# A minibinder for a Novosphingobium XRE family transcriptional regulator

The target is an XRE family transcriptional regulator from Novosphingobium.

Target sequence: MPRTLPMSPGTYLRLRREAADLPLPVLAAQVAGAPDRLRPVTAGDRLELQRRIEAAERDEAPLTMPQAALLRRAFPFELGVYELLLLRHQAGPGNCLPEPQLCRFCGCSWHDCCATTSGRPCAWVEGDPTLCTACARRAEAQARQTEREPA

Starting binder: NEPTVEEEIKELMDKYIPDTKEGKELKKKMERVLKRMGKNPESDPHYYQALRYFLIQIARLSQSGGSKEKIEEFEKEMNEFLDKVEKKLDEQ

Predicted structure:
């Protein structure tokens, strides 16, 4: 089995945004239109922000922490996790910085768990510290739905 | 005028690491390592952010009534990180 690569800071942002079902243009519009702005938002402002977020998700140009804080207003993710992933990414292999425990499919963490209808927080699947129970349940529900549609 | 990351770490440590035997030992180690980091200009400033990360996780679990087992896991991971930092400082 090939080795699992550490989650990049850009992948973390993308997974958390996708878990919120939030397309990039919508995110950019929400952040650009935040109520504390002192001037009207232009289409150029939104496009520039969209490009900035896209580059960060591709690990081409990281967000600054103030920029990440603005994004946090629009969808849930942990600023401390993002910062640590950035530091690990910049330090390269062999650094002694800690690695946060994250779900490989949704990027959830202990304090930023998946929303459930029951209100119970997600946990980690036994024997798989990179898979949360919410993602496992989602996969089971999809499999059950497929079984209901026999040819 | 704003608190430094080191000052924030000390505040979090004092508030959320209990005065048990194990907690006192952890605080003593953390204070020793912080002192060594401050005296070494080649010390990686990112170590402060990593310590803050651990303490914020512990604080949030404590505030939410989270599992003592998980709090102890974060304390253990932080203790191991401090050992790694000291080893790096010894190599400098």
């Amino acid at each position: 089995m090939p080795r699992t690569l550490p989650m990049s800071p850009g992948t973390y942002l993308r997974l958390r945004r996708e878990a919120a079902d939030l397309p990039l243009p919508v995110l950019a519009a929400q952040v650009a239109g935040a109520p504390d702005r002192l001037r009207p938002v232009t289409a150029g402002d939104r496009l520039e922000l969209q490009r900035r977020i896209e580059a960060a998700e591709r690990d081409e140009a990281p967000l600054t922490m103030p920029q990440a804080a603005l994004l946090r207003r629009a969808f849930p993710f942990e600023l401390g996790v993002y910062e640590l992933l950035l530091l690990r990414h910049q330090a390269g292999p062999g650094n002694c910085l800690p690695e946060p425990q994250l779900c490989r499919f949704c990027g959830c963490s202990w304090h930023d768990c998946c929303a459930t209808t029951s209100g119970r927080p997600c946990a980690w699947v036994e024997g798989d510290p990179t898979l949360c129970t919410a993602c496992a349940r989602r996969a089971e529900a999809q499999a059950r739905q497929t079984e209901r549609e026999p040819a | 005028n704003e608190p430094t990351v080191e000052e924030e770490i000390k505040e979090l440590m004092d508030k959320y690491i209990p005065d048990t035997k194990e907690g006192k030992e952890l605080k003593k180690k953390m204070e020793r390592v912080l002192k060594r980091m401050g005296k070494n200009p080649e010390s990686d400033p990112h170590y402060y952010q990593a310590l803050r990360y651990f303490l914020i996780q512990i604080a949030r679990l404590s505030q939410s009534g989270g599992s003592k087992e998980k709090i102890e896991e974060f304390e253990k991971e932080m203790n191991e990180f401090l050992d790694k930092v000291e080893k790096k400082l010894d190599e400098q």

All structures and outcomes here are computed rather than measured, with each gain or loss reflecting how a structure prediction model rates the variant's interface.

## The binder's third helix

Trial 1 applies His46Pro/Phe54Leu/Arg60Lys to the starting binder. His46 rests against the target's Leu87 and Leu97, Phe54 covers its Pro98, and Arg60 forms a salt bridge with its Glu78 while touching its His111. The modelled interface improves greatly, and this variant becomes the current lead. Pro46 retains the Leu97 contact, Leu54 and Lys60 keep their predecessors' partners, and the binder's Tyr53 now reaches target Val81. Smaller side chains may let the helix settle closer, though no single change can be credited.

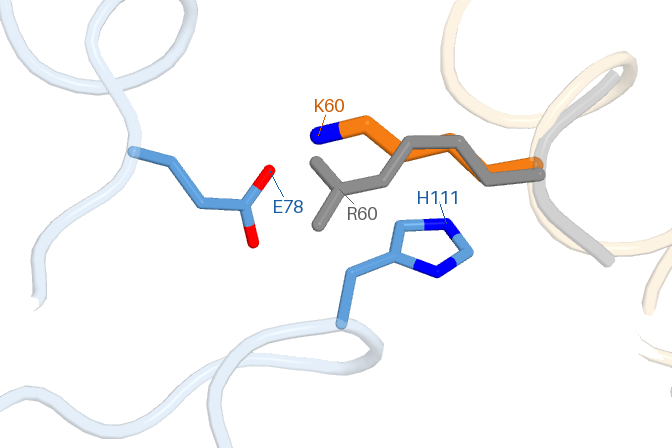
Arg60Lys beside target Glu78 and His111, with the old side chain gray, the new one orange and target residues blue. These views use one predicted model apiece and draw its polar contacts as dashes; the text counts only contacts that most of the models share.

Trial 2 adds Glu8Gln/Gln49Lys/Leu61Val. Glu8, in the first helix, has no lasting contact with the target; Gln49 lies against target Glu83 and Leu87, and Leu61 against target His111. Again the modelled interface improves, and all three changes pass into the current lead. Lys49 forms a salt bridge with Glu83 while still touching Leu87, Val61 meets Trp110 as well as His111, and Gln8 stays uninvolved. The charge pair and the extra nonpolar contact are both plausible contributors.

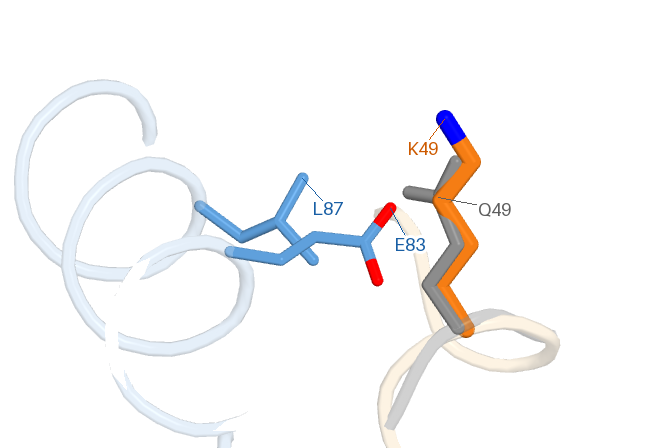
Gln49Lys with target Glu83 and Leu87.

## The Cys96–Pro98 loop and the Trp110–His111 patch

Trial 3 makes one change in the fourth helix, Phe81Leu, where the phenyl ring spans target Cys96, Leu97 and Pro98. The modelled interface deteriorates, so Phe81 stays. Leucine reaches Cys96 and Pro98 but misses Leu97, suggesting that this stretch of loop needs a broad side chain as well as a nonpolar one.

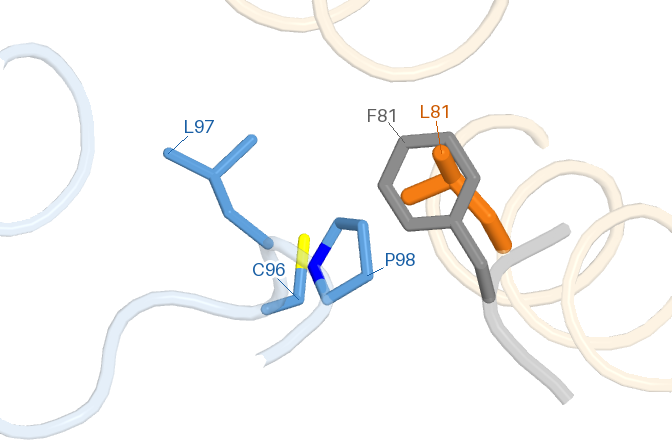
Phe81Leu with target Cys96, Leu97 and Pro98.

In trial 4, Val61Ile/Lys70Tyr/Lys84Trp alters three contacts: Val61 with target Trp110 and His111, Lys70 with Trp110, and Lys84 with target Cys96. A sharp deterioration of the modelled interface follows, and the changes are dropped. The model cannot place the binder reliably, so the new contacts are unknown. All three replacements are bulkier, making crowding one possible cause.

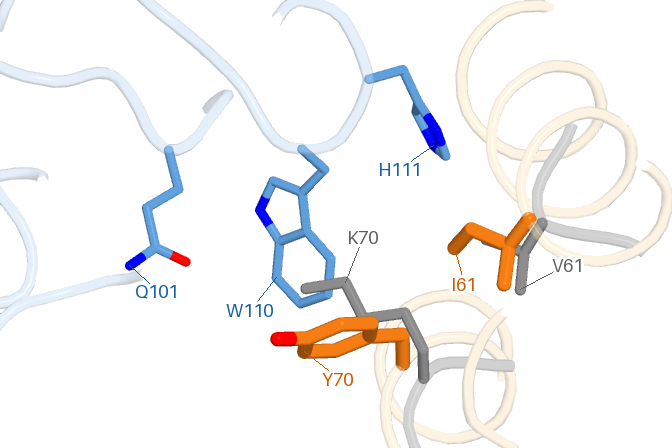
Val61Ile and Lys70Tyr with target Gln101, Trp110 and His111.

## The central contacts and the outer surface

Trial 5 tests Ala50Leu/Tyr53His/Lys60Leu. Ala50 sits against target Pro98, Tyr53 lies across Gly80, Val81 and Leu84 of a target helix, and Lys60 pairs with target Glu78 and touches His111. The modelled interface deteriorates severely, leaving the current lead in place. No dependable binding arrangement emerges. Leucine may be too large at 50 and cannot form a salt bridge at 60, while histidine offers less surface than tyrosine.

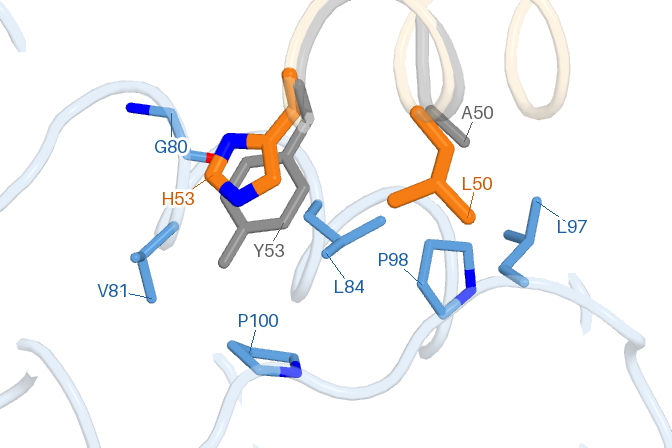
Tyr53His and Ala50Leu, laid onto the earlier design's pose, with target Gly80, Val81, Leu84, Leu97, Pro98 and Pro100.

Trial 6 is Lys21Glu, a charge reversal at a second-helix residue that makes no consistent target contact. The modelled interface is essentially unchanged, and the current lead keeps its lysine. Glu21 finds no partner either, which probably explains the indifference.

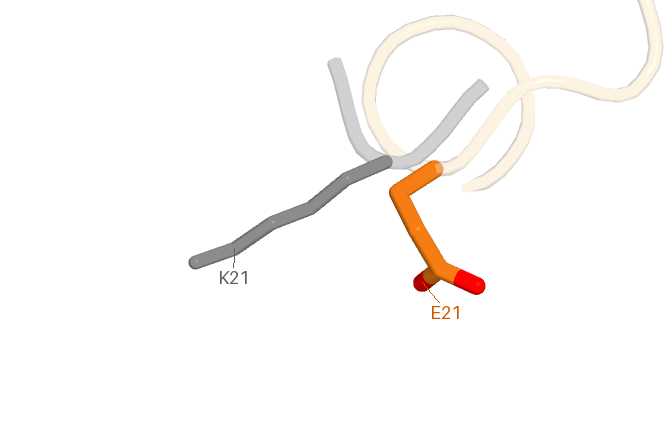
Lys21Glu, with no target residue near enough to be drawn.

Ala50Leu/Lys60Ser/Val85Leu makes up trial 7. Ala50 touches target Pro98, Lys60 engages target Glu78 and His111, and Val85, in the fourth helix, only grazes target Cys96. The changes are discarded after the modelled interface deteriorates steeply. The binder's placement is again uncertain. Like trial 5, this one enlarges Ala50 and removes the charge at 60, so the two effects cannot be separated.

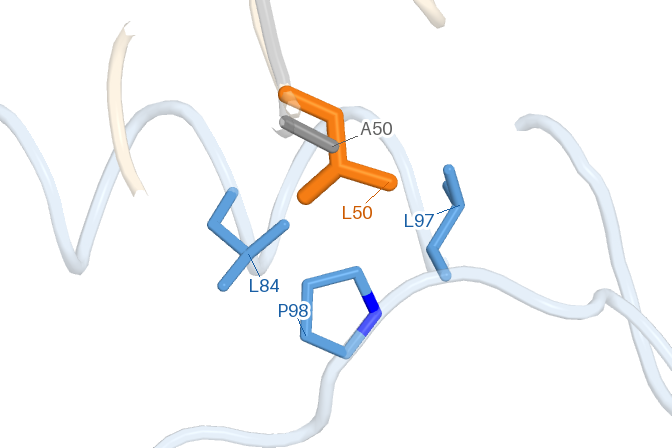
Ala50Leu, laid onto the earlier design's pose, with target Leu84, Leu97 and Pro98.

## Around Glu83, Pro98 and Glu78

Trial 8 introduces Arg52Lys/Leu54Met/Lys70Asp. Arg52 forms a salt bridge with target Glu83, Leu54 rests on target Pro98, and Lys70 on target Trp110. The modelled interface deteriorates markedly, and the current lead stands. Met54 and Asp70 keep the old partners and binder Phe74 gains Trp110, but Lys52 loses hold of the target and binder Gln57 loses its hydrogen bonds to His111. Positive charge alone seems insufficient at 52, where arginine's reach and forked tip may matter.

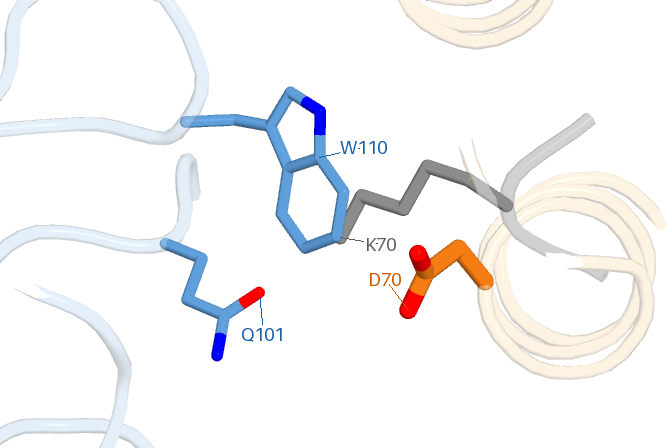
Lys70Asp with target Gln101 and Trp110.

Trial 9 brings Lys49Arg/Tyr53Thr/Lys70Phe. Lys49 meets target Glu83 and Leu87, Tyr53 covers target Gly80, Val81 and Leu84, and Lys70 lies along target Trp110. Here the modelled interface deteriorates heavily, and nothing is kept. With no trustworthy model of the complex, the cause is open, though threonine is probably too short to cover what the tyrosine ring does.

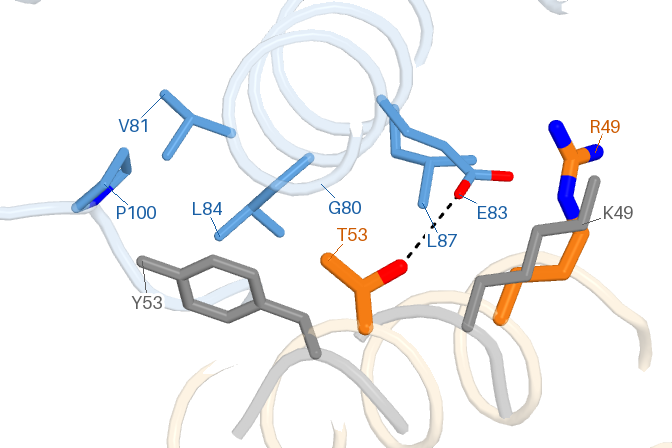
Tyr53Thr and Lys49Arg with target Gly80, Val81, Glu83, Leu84, Leu87 and Pro100.

Trial 10 combines Leu54Ser/Glu77Asp/Val85Ile. Leu54 presses against target Pro98; in the fourth helix, Glu77 only brushes target Pro98 and Glu99, and Val85 brushes Cys96. The result is a large deterioration of the modelled interface, and the variant is set aside. The model settles on no clear docking. Putting a small polar serine against the proline ring is a likely cost, though it is not tested alone.

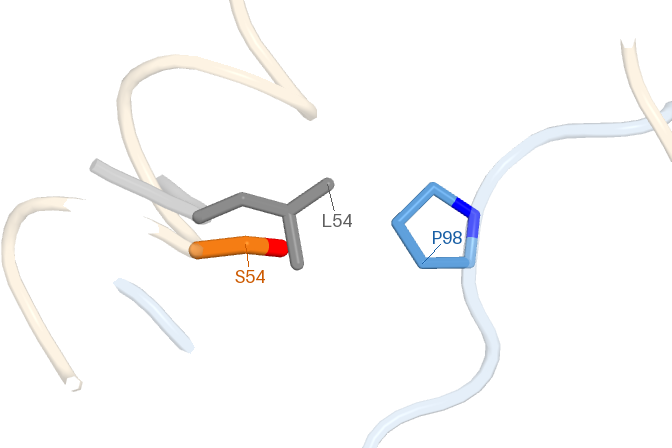
Leu54Ser with target Pro98.

In trial 11 the changes are Tyr47Phe/Lys60Leu/Glu77Asp. Tyr47 lies against target Cys96 and Leu97, Lys60 engages Glu78 and His111, and Glu77 skims Pro98 and Glu99. The modelled interface deteriorates substantially, so the current lead remains. Phe47 only grazes Leu97, Asp77 loses contact, and Leu60 keeps His111 without the salt bridge. Binder Phe74 picks up Trp110, but Gln57 loses its backbone hydrogen bond with His111. The lost polar links and thinner cover of the target loop may both contribute.

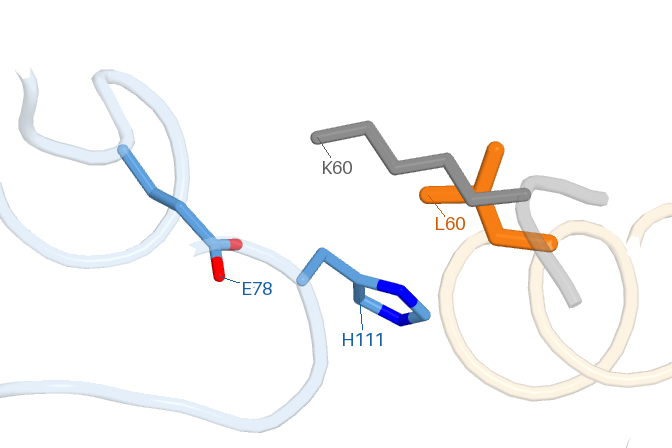
Lys60Leu with target Glu78 and His111.

## The binder's loops and the flanks of the interface

Trial 12 tests Ser67Pro in the loop between the third and fourth helices, where the serine has no regular target contact. The modelled interface improves, and this variant becomes the current lead. Pro67 rests against target Trp110. Proline rings stack well on aromatic faces, and proline's restricted backbone may also steady the loop.

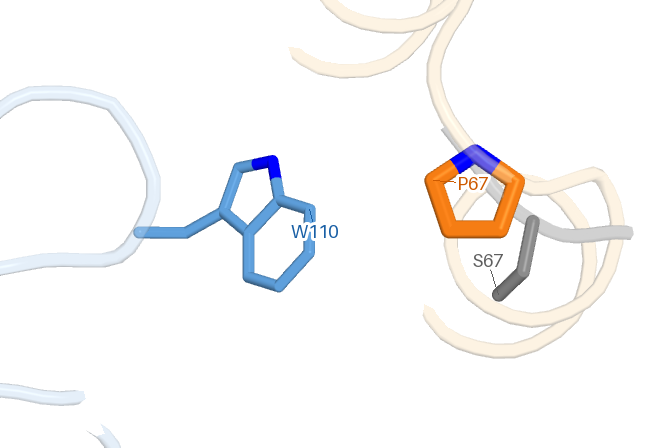
Ser67Pro with target Trp110.

Trial 13 makes Tyr47Val/Lys60Thr/Lys70Trp. Tyr47 contacts target Cys96 and Leu97, Lys60 target Glu78 and His111, and Lys70 target Trp110. The modelled interface deteriorates, and the changes go no further. Trp70 reaches both Trp110 and His111, and binder Phe74 gains Trp110, but Pro67 loses it. Val47 merely skims Leu97, and Thr60 keeps only His111. The added aromatic contacts apparently do not make up for these losses.

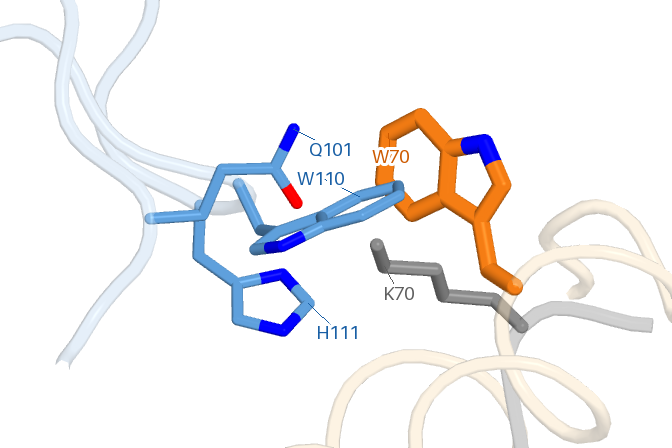
Lys70Trp with target Gln101, Trp110 and His111.

Trial 14 uses Tyr47Leu/Lys70Met/Lys84Val. Tyr47 covers target Cys96 and Leu97, Lys70 touches Trp110, and Lys84 touches Cys96. A pronounced deterioration of the modelled interface leaves the current lead as it is. Met70 and Val84 retain those partners, but Leu47 makes only glancing contact and binder Lys88 loses Cys96. A looser hold on the Cys96 loop may be responsible.

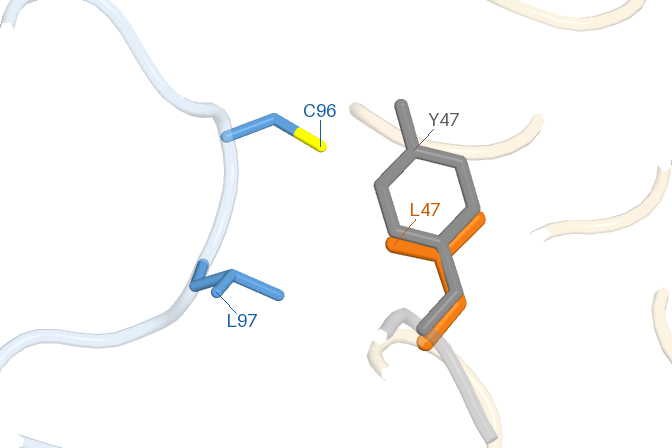
Tyr47Leu with target Cys96 and Leu97.

Trial 15 is Ser43Asp, at a loop residue just before the third helix with no persistent target contact. The modelled interface holds about level, and the change is not adopted. Asp43 also stays clear of the target, so its charge presumably has little to act on.

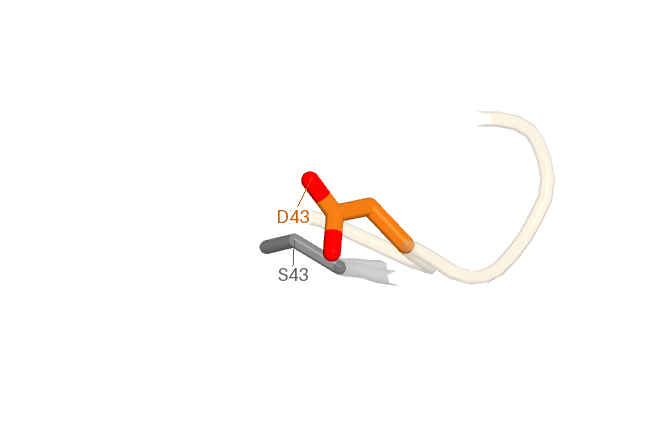
Ser43Asp, with no target residue near enough to be drawn.

Trial 16 applies Arg52Lys/Tyr53Leu/Lys70Met. Arg52 pairs with target Glu83, Tyr53 spans target Gly80, Val81 and Leu84, and Lys70 touches Trp110. The modelled interface deteriorates considerably, and the variant is rejected. Lys52 again makes no salt bridge, Leu53 trades Val81 for Glu83, and Met70 stays on Trp110. Binder Gln57 and Phe74 gain nonpolar contact with His111 as Lys60 loses it, while Pro67 leaves Trp110 and Lys88 leaves Cys96. Such scattered effects suggest that the whole binder shifts.

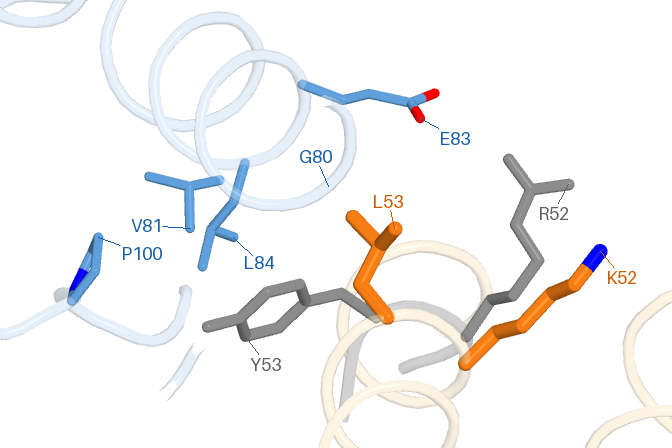
Tyr53Leu and Arg52Lys with target Gly80, Val81, Glu83, Leu84 and Pro100.

## What the target asks of a binder

The best design comes from trial 12 and carries Glu8Gln/His46Pro/Gln49Lys/Phe54Leu/Arg60Lys/Leu61Val/Ser67Pro. Its interface is confidently predicted and greatly improved over the start.

Final binder: NEPTVEEQIKELMDKYIPDTKEGKELKKKMERVLKRMGKNPESDPPYYKALRYLLIQIAKVSQSGGPKEKIEEFEKEMNEFLDKVEKKLDEQ

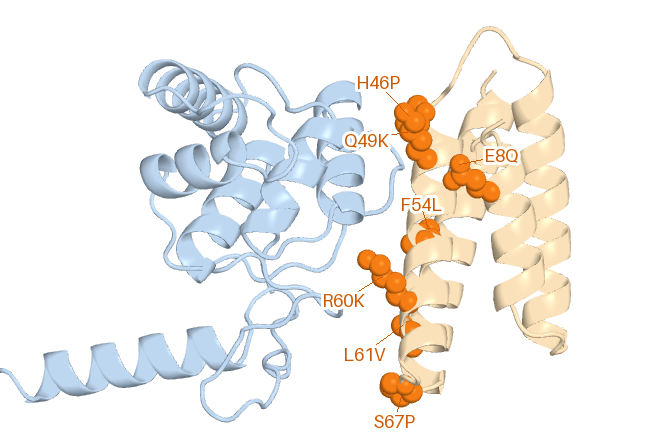
The final complex, with the target pale blue, the binder pale orange and side chains that differ from the start as orange spheres.

The predictions favor broad, mostly nonpolar cover of the target's Cys96–Pro98 loop, supplied by binder Tyr47 and Phe81, a small Ala50 and a nonpolar Leu54, with Lys84 and Lys88 alongside Cys96. Against the target helix, they favor the aromatic Tyr53 over Gly80, Val81 and Leu84, with Pro46 and Lys49 at Leu87.

The target's acidic residues are best met by Arg52 at Glu83 and Lys60 at Glu78; the Lys49 salt bridge seen in trial 2 is absent from the final model. At the target's Trp110 and His111, the preferred set is hydrogen bonding from Gln57 and close contact from Val61, Pro67 and Lys70.

The predictions argue against shrinking Phe81 and, less directly, against replacing either interface tyrosine, enlarging Ala50, putting serine at 54 or lysine at 52, removing the charge at 60, or substituting Lys70. Among the contact positions, only Phe81Leu and Ser67Pro are tested alone, so the other preferences are inferred from combined changes.